The target was the very-short-patch-repair endonuclease.

Target sequence: MLSKKLIYQMRSELLSHITDAEIATGNNCARLGYKVIYQQPITTGRKLYFADIYLPDIKTIVECDGGYHFTAKQRRKDGNRSAGIWRLGYHVVRLSNHDARDINKVKAKIDMILRKARGRR

Starting minibinder: RYWAYGEDDRDAGPNRFVISLFKEVVDPDGETRVLRIDITFPEDDEDAAAEGFAAAVKELEEAAQ

Predicted complex (target, then binder):
């Protein structure tokens, strides 16, 4: 298992290469009233994931459009990872880079995910 | 855009951890492709591991250009 010191050093490196698209996405989340954390490290025991954008107030991960995270083979593996993330209580919102720049679409996606979670209560 | 995923590689031996680092590249035609580099971290030298990760990020940045 990697140490916390090393994990945060890796996070710092990823942050130094943050893109305008990531910043725009986070800014729209912030304009909606959420606290925003970029490149949030999440561990599930033997696994480590850096979430693009994390909204701690609603325990929600926002993943920007990098659709190759989830190829067919990677989807089966990521399905297990998503199940692990779900068991930790994280919600996941996926946005295209285009939609992430539209604050109304960002709000709609977040509201939809929170509505589904409430309906499951 | 960069993202990373890591897991403990028990088959490679004790205390082996592999980070897969990804960078999204958008071609001039608007099509997206993903560059990938896998990094195995030595667990007994955290400063070297951090430098190796930084070098891998730089390598992906240069390959994307």
């Amino acid at each position: 298992m990697l140490s916390k010191k090393l994990i945060y050093q890796m996070r710092s490196e990823l942050l130094s290469h943050i893109t305008d698209a990531e910043i725009a996405t986070g800014n729209n989340c912030a304009r909606l009233g959420y606290k925003v954390i970029y490149q949030q490290p999440i561990t599930t025991g033997r696994k480590l994931y850096f979430a693009d954008i994390y909204l701690p107030d609603i325990k929600t991960i926002v993943e920007c459009d990098g659709g190759y995270h989830f190829t067919a083979k990677q989807r089966r593996k990521d399905g297990n990872r998503s199940a692990g993330i779900w068991r930790l209580g994280y919600h996941v919102v996926r946005l295209s880079n285009h939609d992430a720049r539209d604050i109304n679409k960002v709000k709609a996606k977040i509201d939809m995910i929170l509505r589904k979670a409430r309906g499951r209560r | 855009r960069y993202w990373a995923y890591g897991e403990d590689d028990r088959d490679a031996g004790p205390n082996r951890f592999v980070i897969s680092l990804f960078k999204e590249v958008v071609d001039p035609d608007g099509e997206t492709r993903v560059l990938r580099i896998d990094i195995t971290f030595p667990e007994d030298d955290e400063d070297a591991a951090a430098e190796g990760f930084a070098a891998a990020v730089k390598e992906l940045e240069e390959a994307a250009q």

All structures and outcomes here are computed predictions, and none was measured in an experiment.

## Round 1: Y5E/A54K

In the binder, Y5 on the first strand rested against target R81, and A54 on the helix touched target E13. It seemed that Y5E/A54K left predicted affinity about where it was. E5 met target Y49, while K54 stayed against target E13 without forming the salt bridge their opposite charges might suggest. The starting design remained the running best.

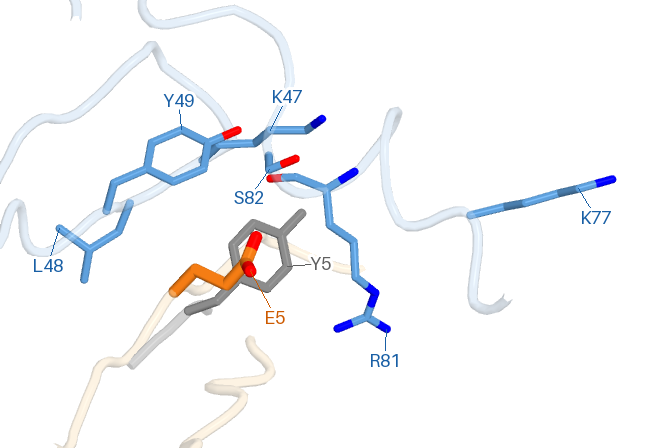
Y5E, with the old side chain in gray, the new one in orange and target residues, including Y49 and R81, in blue. In every panel, a dashed line is a polar contact in that particular model; the discussion ignores those that don't recur across predictions.

## Round 2: A4V/E46W

The binder's A4 touched target F50 and paired with its backbone, while E46 on the helix hydrogen-bonded to target S3. Upon A4V/E46W, the modelled complex formed about as readily, and neither swap was kept. V4 reached target L14, and W46 spread over target M1, L2, S3 and L6. The binder's F17, I19 and A50 lost contacts, however, which may have offset the added packing.

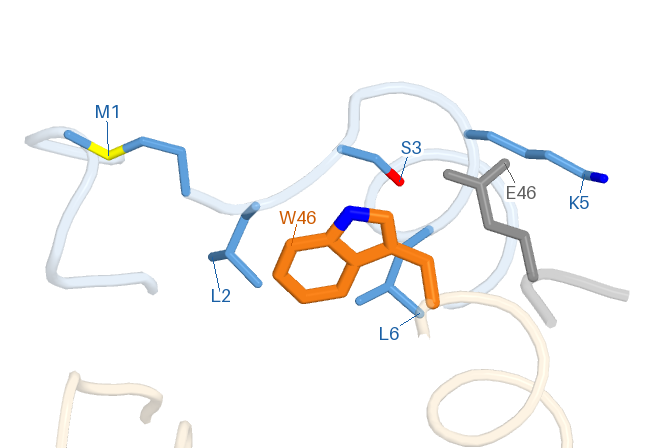
E46W beside target M1, L2, S3 and L6.

## Round 3: G6T/R10A/V57F

In the binder's first loop, G6 paired with the backbone of target L48, and R10 lay against the like-charged target R46. On the helix, V57 touched target E13 and H17. Per the model, G6T/R10A/V57F probably left recognition of the target intact, so the running best stood. T6 added packing against target L2, M10 and L48, and F57 reached target L14. But A10 made no lasting contact, and binder D8 lost its backbone bond to target R46.

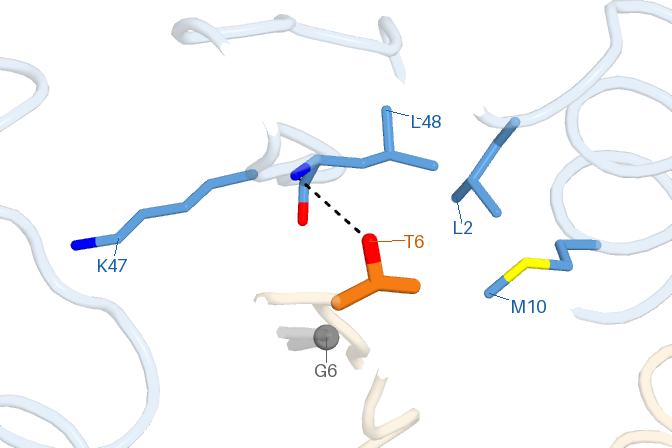
G6T among target L2, M10, K47 and L48.

## Round 4: G6T/V57F

G6, beside target L48, and V57, against target E13 and H17, were swapped again, this time with binder R10 left alone. With G6T/V57F, engagement with the target was predicted to be enhanced, making this the running best.

T6 kept the backbone pairing and added a side-chain hydrogen bond to the backbone of target L48. The larger F57 spanned target E13, L14 and H17. Either swap could have supplied the gain, which R10A had apparently cancelled in round 3 despite removing a charge repulsion.

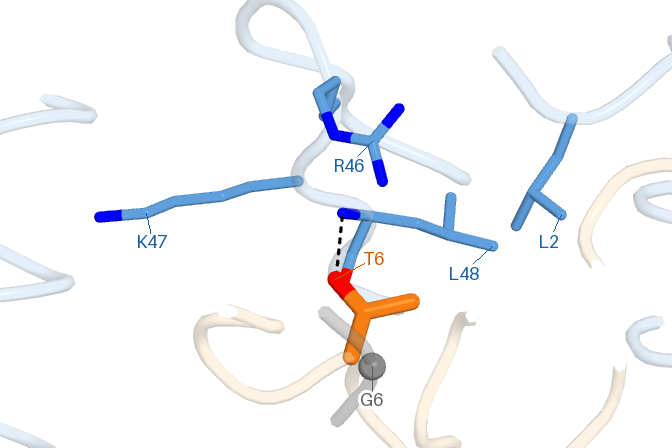
G6T with target L2, R46, K47 and L48.

## Round 5: Y2T

Y2, on the binder's first strand, leaned on target H17. Y2T appeared to leave predicted affinity lower and was dropped. T2 only grazed target L14, H17 and Q39, and binder F53 lost touch with target L14. Threonine suits strands, but it was probably too short to replace the ring.

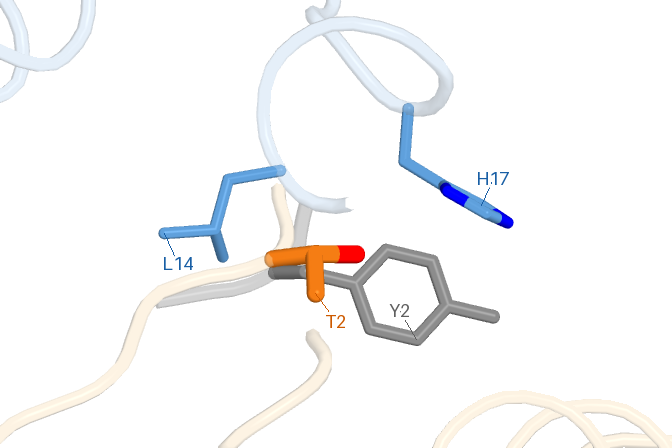
Y2T near target L14 and H17.

## Round 6: E24Y

E24, on the binder's second strand, lay against target Y68. Upon E24Y, the modelled complex formed less readily, so glutamate stayed. Y24 still met target Y68, but binder W3 lost that contact, and binder Y5 lost its hydrogen bond to target Q74. The new ring may have displaced useful neighbours.

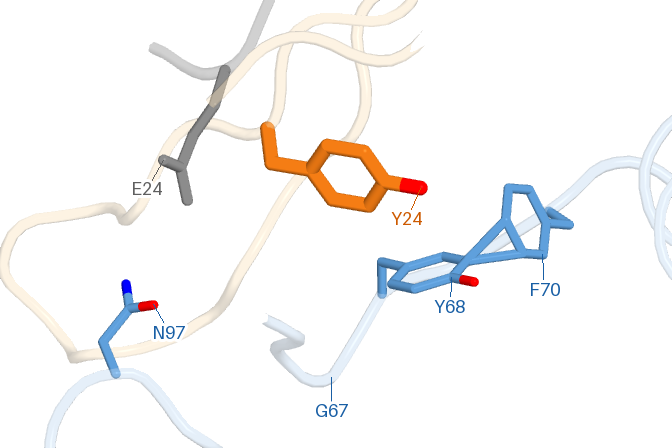
E24Y beside target G67, Y68, F70 and N97.

## Round 7: A49G

A49, on the binder's helix, touched target L6. Per the model, A49G probably enhanced recognition, and it joined the running best. G49 hardly reached target L6, but elsewhere binder D8 met target K47 and the backbone of binder R16 bonded to target R46. Glycine usually destabilizes a helix, and the local contacts don't explain the gain. Removing the methyl group perhaps let the binder settle differently.

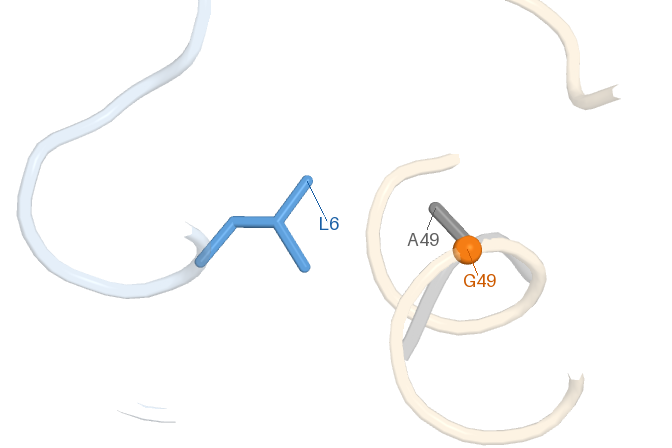
A49G opposite target L6.

## Round 8: A4E/P14K/F17W

The binder's A4 touched target L14 and paired with target F50. P14, in the loop, had no regular partner, and F17, on the second strand, met target M1, L2 and R46. With A4E/P14K/F17W, engagement was predicted to be impaired, and the set was discarded.

The binder sat in a different pose, with E4 out of steady contact, K14 brushing target K77, and W17 additionally reaching target A72, K73 and Q74. A charge at the hydrophobic site of A4 was a plausible cause, though it was not tried alone.

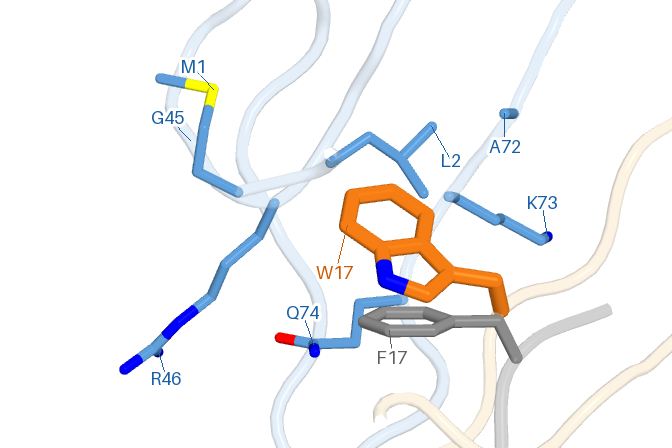
F17W, with the old binder laid onto the new pose, near target M1, L2, R46, A72, K73 and Q74.

## Round 9: L21Y/E46Y

L21, on the binder's second strand, just reached target L14, while binder E46 bonded to target S3 and touched target L6. It seemed that L21Y/E46Y left predicted affinity far lower, and neither swap was kept. The model could not place the binder reliably, leaving no contacts to interpret. Since position 46 had accepted tryptophan in round 2, crowding at position 21 was a reasonable suspicion.

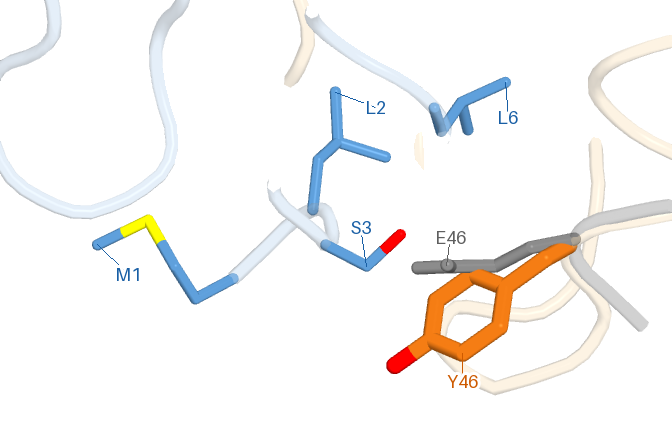
E46Y with target M1, L2, S3 and L6.

## Round 10: T6W

The binder's T6 lay against target K47 and L48 and hydrogen-bonded to the latter's backbone. Upon T6W, the modelled complex formed more readily, giving a new running best. W6 gave up threonine's side-chain bond but kept the backbone pairing and extended onto target M1, L2 and R46. Binder D8 also regained its backbone bond to target R46. The broad indole ring probably buried enough surface to repay the loss.

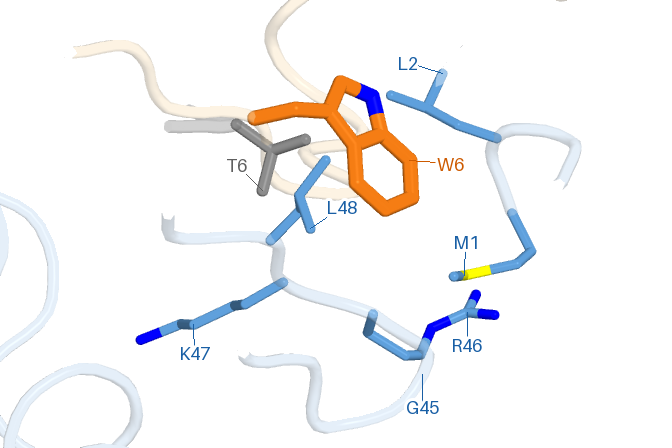
T6W among target M1, L2, R46, K47 and L48.

## Round 11: Y5E/W6T/A54K

Binder Y5 now touched target K47, W6 covered the patch around target L2 and L48, and A54 met target E13. Per the model, Y5E/W6T/A54K probably impaired recognition, so the running best held. E5 formed a salt bridge with target R81 and K54 stayed on target E13, but T6 covered less surface and binder D8 lost its bonds to target R46. As Y5E/A54K had been neutral earlier, losing the tryptophan was the likeliest cause.

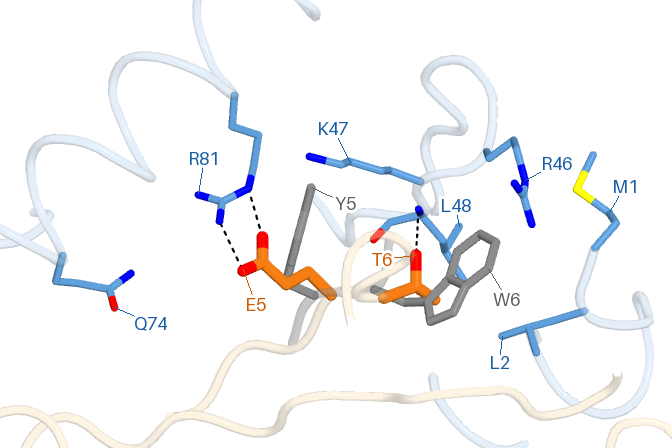
W6T and Y5E near target L2, R46, K47, L48 and R81.

## Round 12: F22I/F41W/F57V

On the binder's second and third strands, F22 touched target K73 and F41 touched target L6, while F57 on the helix spanned target E13, L14 and H17. With F22I/F41W/F57V, engagement was predicted to be severely impaired, and the phenylalanines stayed. I22 had no stable partner and V57 fell short of target L14, although W41 added target L2 and M10. Lost packing or an oversized W41 could each have contributed.

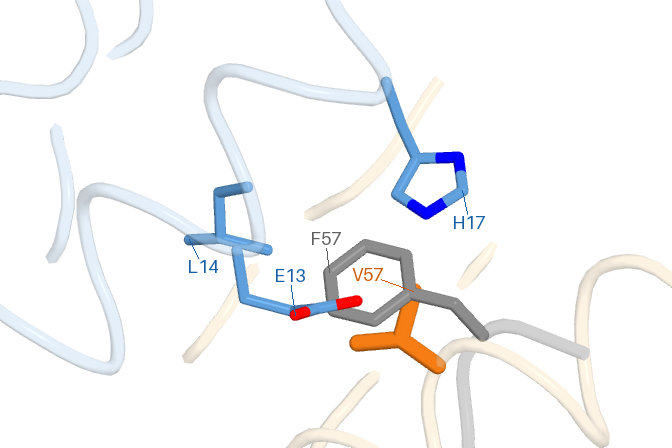
F57V facing target E13, L14 and H17.

## Round 13: Y2F/F41M/F53L

The binder's Y2 rested on target H17, F41 on target L6, and the helix residue F53 on target M10, E13 and L14. Y2F/F41M/F53L appeared to leave predicted affinity far lower and was rejected. No trustworthy arrangement of the complex emerged. Removing the rings at 41 and 53 may have undermined packing against the target helix, but the lost hydroxyl of Y2 could also have mattered.

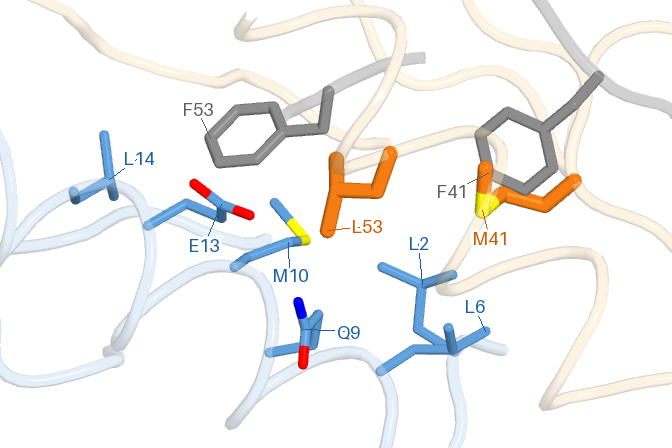
F53L and F41M with target L2, L6, M10, E13 and L14.

## Round 14: A54K

The binder's A54, next to target E13, was now swapped alone. Upon A54K, the modelled complex formed about as readily, and alanine was retained. K54 touched target E13, again without a salt bridge. A flexible lysine may have gained little by trading water for that glutamate.

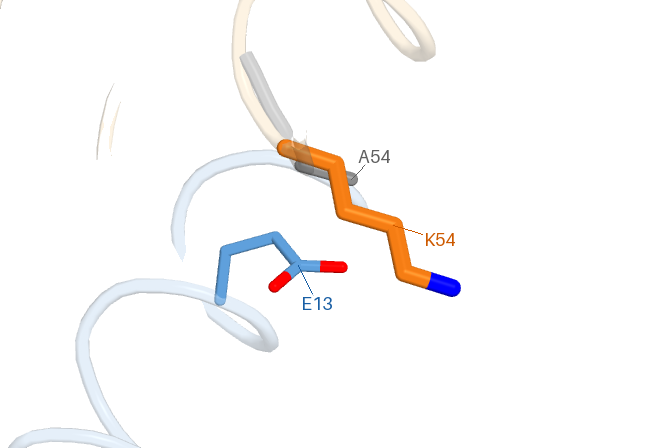
A54K beside target E13.

## Round 15: G49A/F53Y

On the binder's helix, G49 skimmed target L6 and F53 covered target M10, E13 and L14. Per the model, G49A/F53Y probably impaired recognition greatly, so the running best was unchanged. A49 made only glancing contact with target L6. Y53 hydrogen-bonded to the backbone of target M10 but lost target L14. A hydroxyl may have been costly in this greasy site, although G49A also undid an earlier gain.

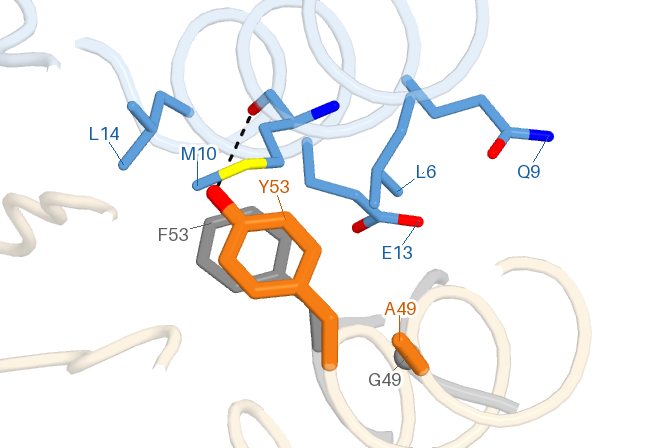
F53Y and G49A along target L6, Q9, M10, E13 and L14.

## Round 16: W6T/E7D/A50L

In the binder's loop, W6 lay across target M1, L2 and R46 through L48, and E7 touched target K47. On the helix, A50 scarcely reached target L6 and Q9. With W6T/E7D/A50L, engagement was predicted to be enhanced, and all three swaps entered the running best.

The pose shifted. L50 settled on target Q9, T6 restored its side-chain bond to the backbone of target L48, and D7 brushed target R75 and S82. Binder A4 regained its pairing with target F50, and binder D8 moved its salt bridge from target R46 to K47. Since tryptophan had beaten threonine in round 10, the preference at position 6 probably depended on the accompanying swaps and the pose.

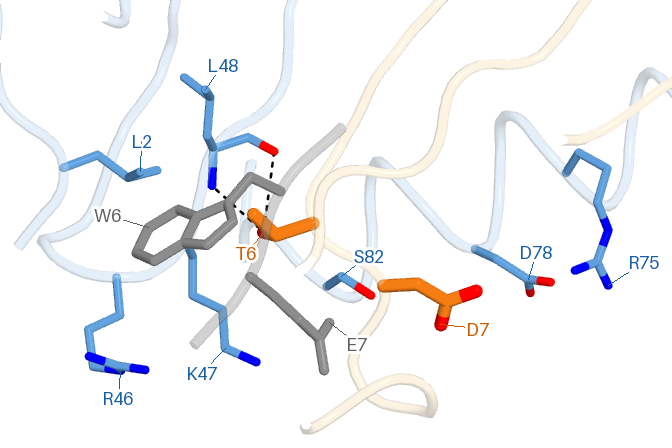
W6T and E7D near target R46, K47, L48, R75 and S82.

## Round 17: D7N/E43D/F57Y

Binder D7 lightly touched target R75 and S82, the loop residue E43 formed a salt bridge with target R46, and F57 covered target E13, L14 and H17. It seemed that D7N/E43D/F57Y left predicted affinity far lower, and it was set aside. N7 had no consistent contact, the shorter D43 lost the salt bridge, and Y57 kept the same partners. The broken bridge was the most visible explanation, though the added hydroxyl may also have been costly.

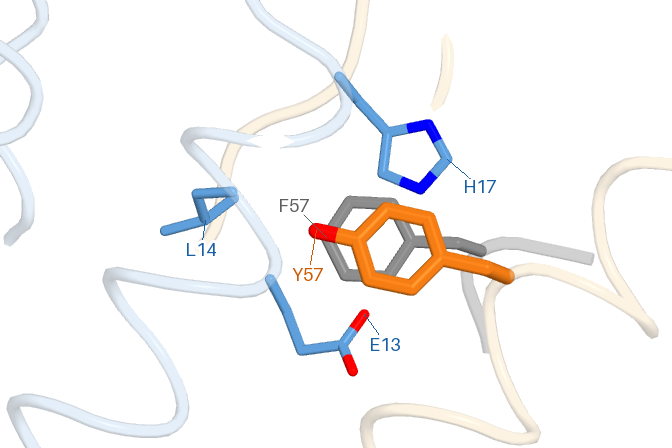
F57Y against target E13, L14 and H17.

## Round 18: F41H

The binder's F41 now nestled among target L2, L6 and M10. Upon F41H, the modelled complex formed far less readily, so phenylalanine stayed. H41 retained only a faint contact with target L6, and binder T6 lost its side-chain bond to target L48. A smaller, polar ring was probably a poor match for this hydrophobic cluster.

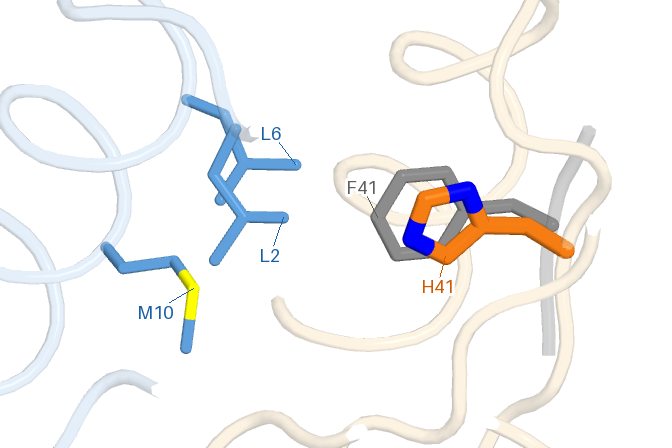
F41H among target L2, L6 and M10.

## Round 19: P14E/F22Y

The backbone of binder P14 hydrogen-bonded to target R46, and binder F22 lay against target R75. Per the model, P14E/F22Y probably impaired recognition, and it was not adopted. E14 lost the bond, Y22 only grazed target Q74, and binder E24 lost its bond to the backbone of target G66. Proline may have held the loop in shape, but the two swaps could not be separated.

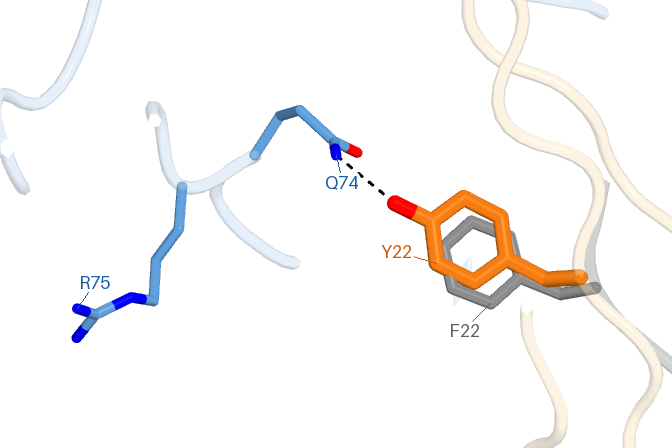
F22Y near target Q74 and R75.

## What this target wants from a binder

The overall best came from round 16. It carried G6T/E7D/A49G/A50L/V57F and was predicted to bind far better than the start.

Final sequence: RYWAYTDDDRDAGPNRFVISLFKEVVDPDGETRVLRIDITFPEDDEDAGLEGFAAAFKELEEAAQ

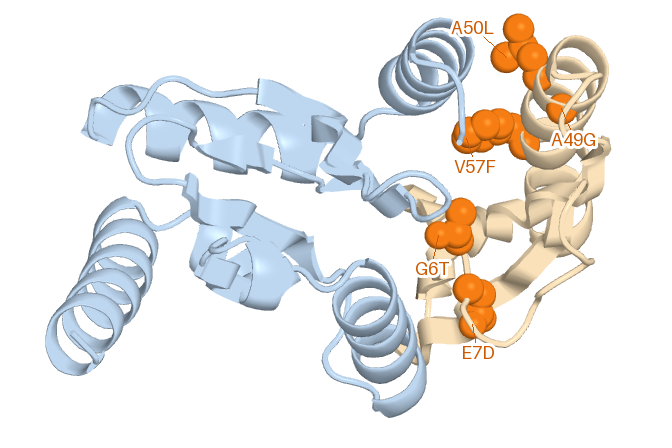
The final complex, with the target in pale blue, the binder in pale orange and side chains that differ from the start as orange spheres.

Above all, the predictions favored hydrophobic rings against the target surface formed by L2, L6, M10, L14 and H17. On the binder, that meant phenylalanine at 41, 53 and 57, and tyrosine at 2. Single swaps supported positions 2 and 41, while the evidence for 53 and 57 came from combinations. Nearby, glycine was preferred at 49, and leucine at 50 belonged to a winning set.

They also favored backbone pairing of binder positions 4 and 6 with target F50 and L48, with a small nonpolar residue at 4 and either threonine or tryptophan at 6, depending on context. Around this core, the best design set acidic D8 and E43 against target K47 and R46, the backbone of P14 against target R46, and F22 against target R75.

The changes to avoid, by these predictions, were shrinking the core rings or making them more polar, placing tyrosine at binder position 24 and, less certainly, adding charge at 4 or bulk at 21. Lysine at 54 brought no predicted benefit, even with an opposite charge beside it.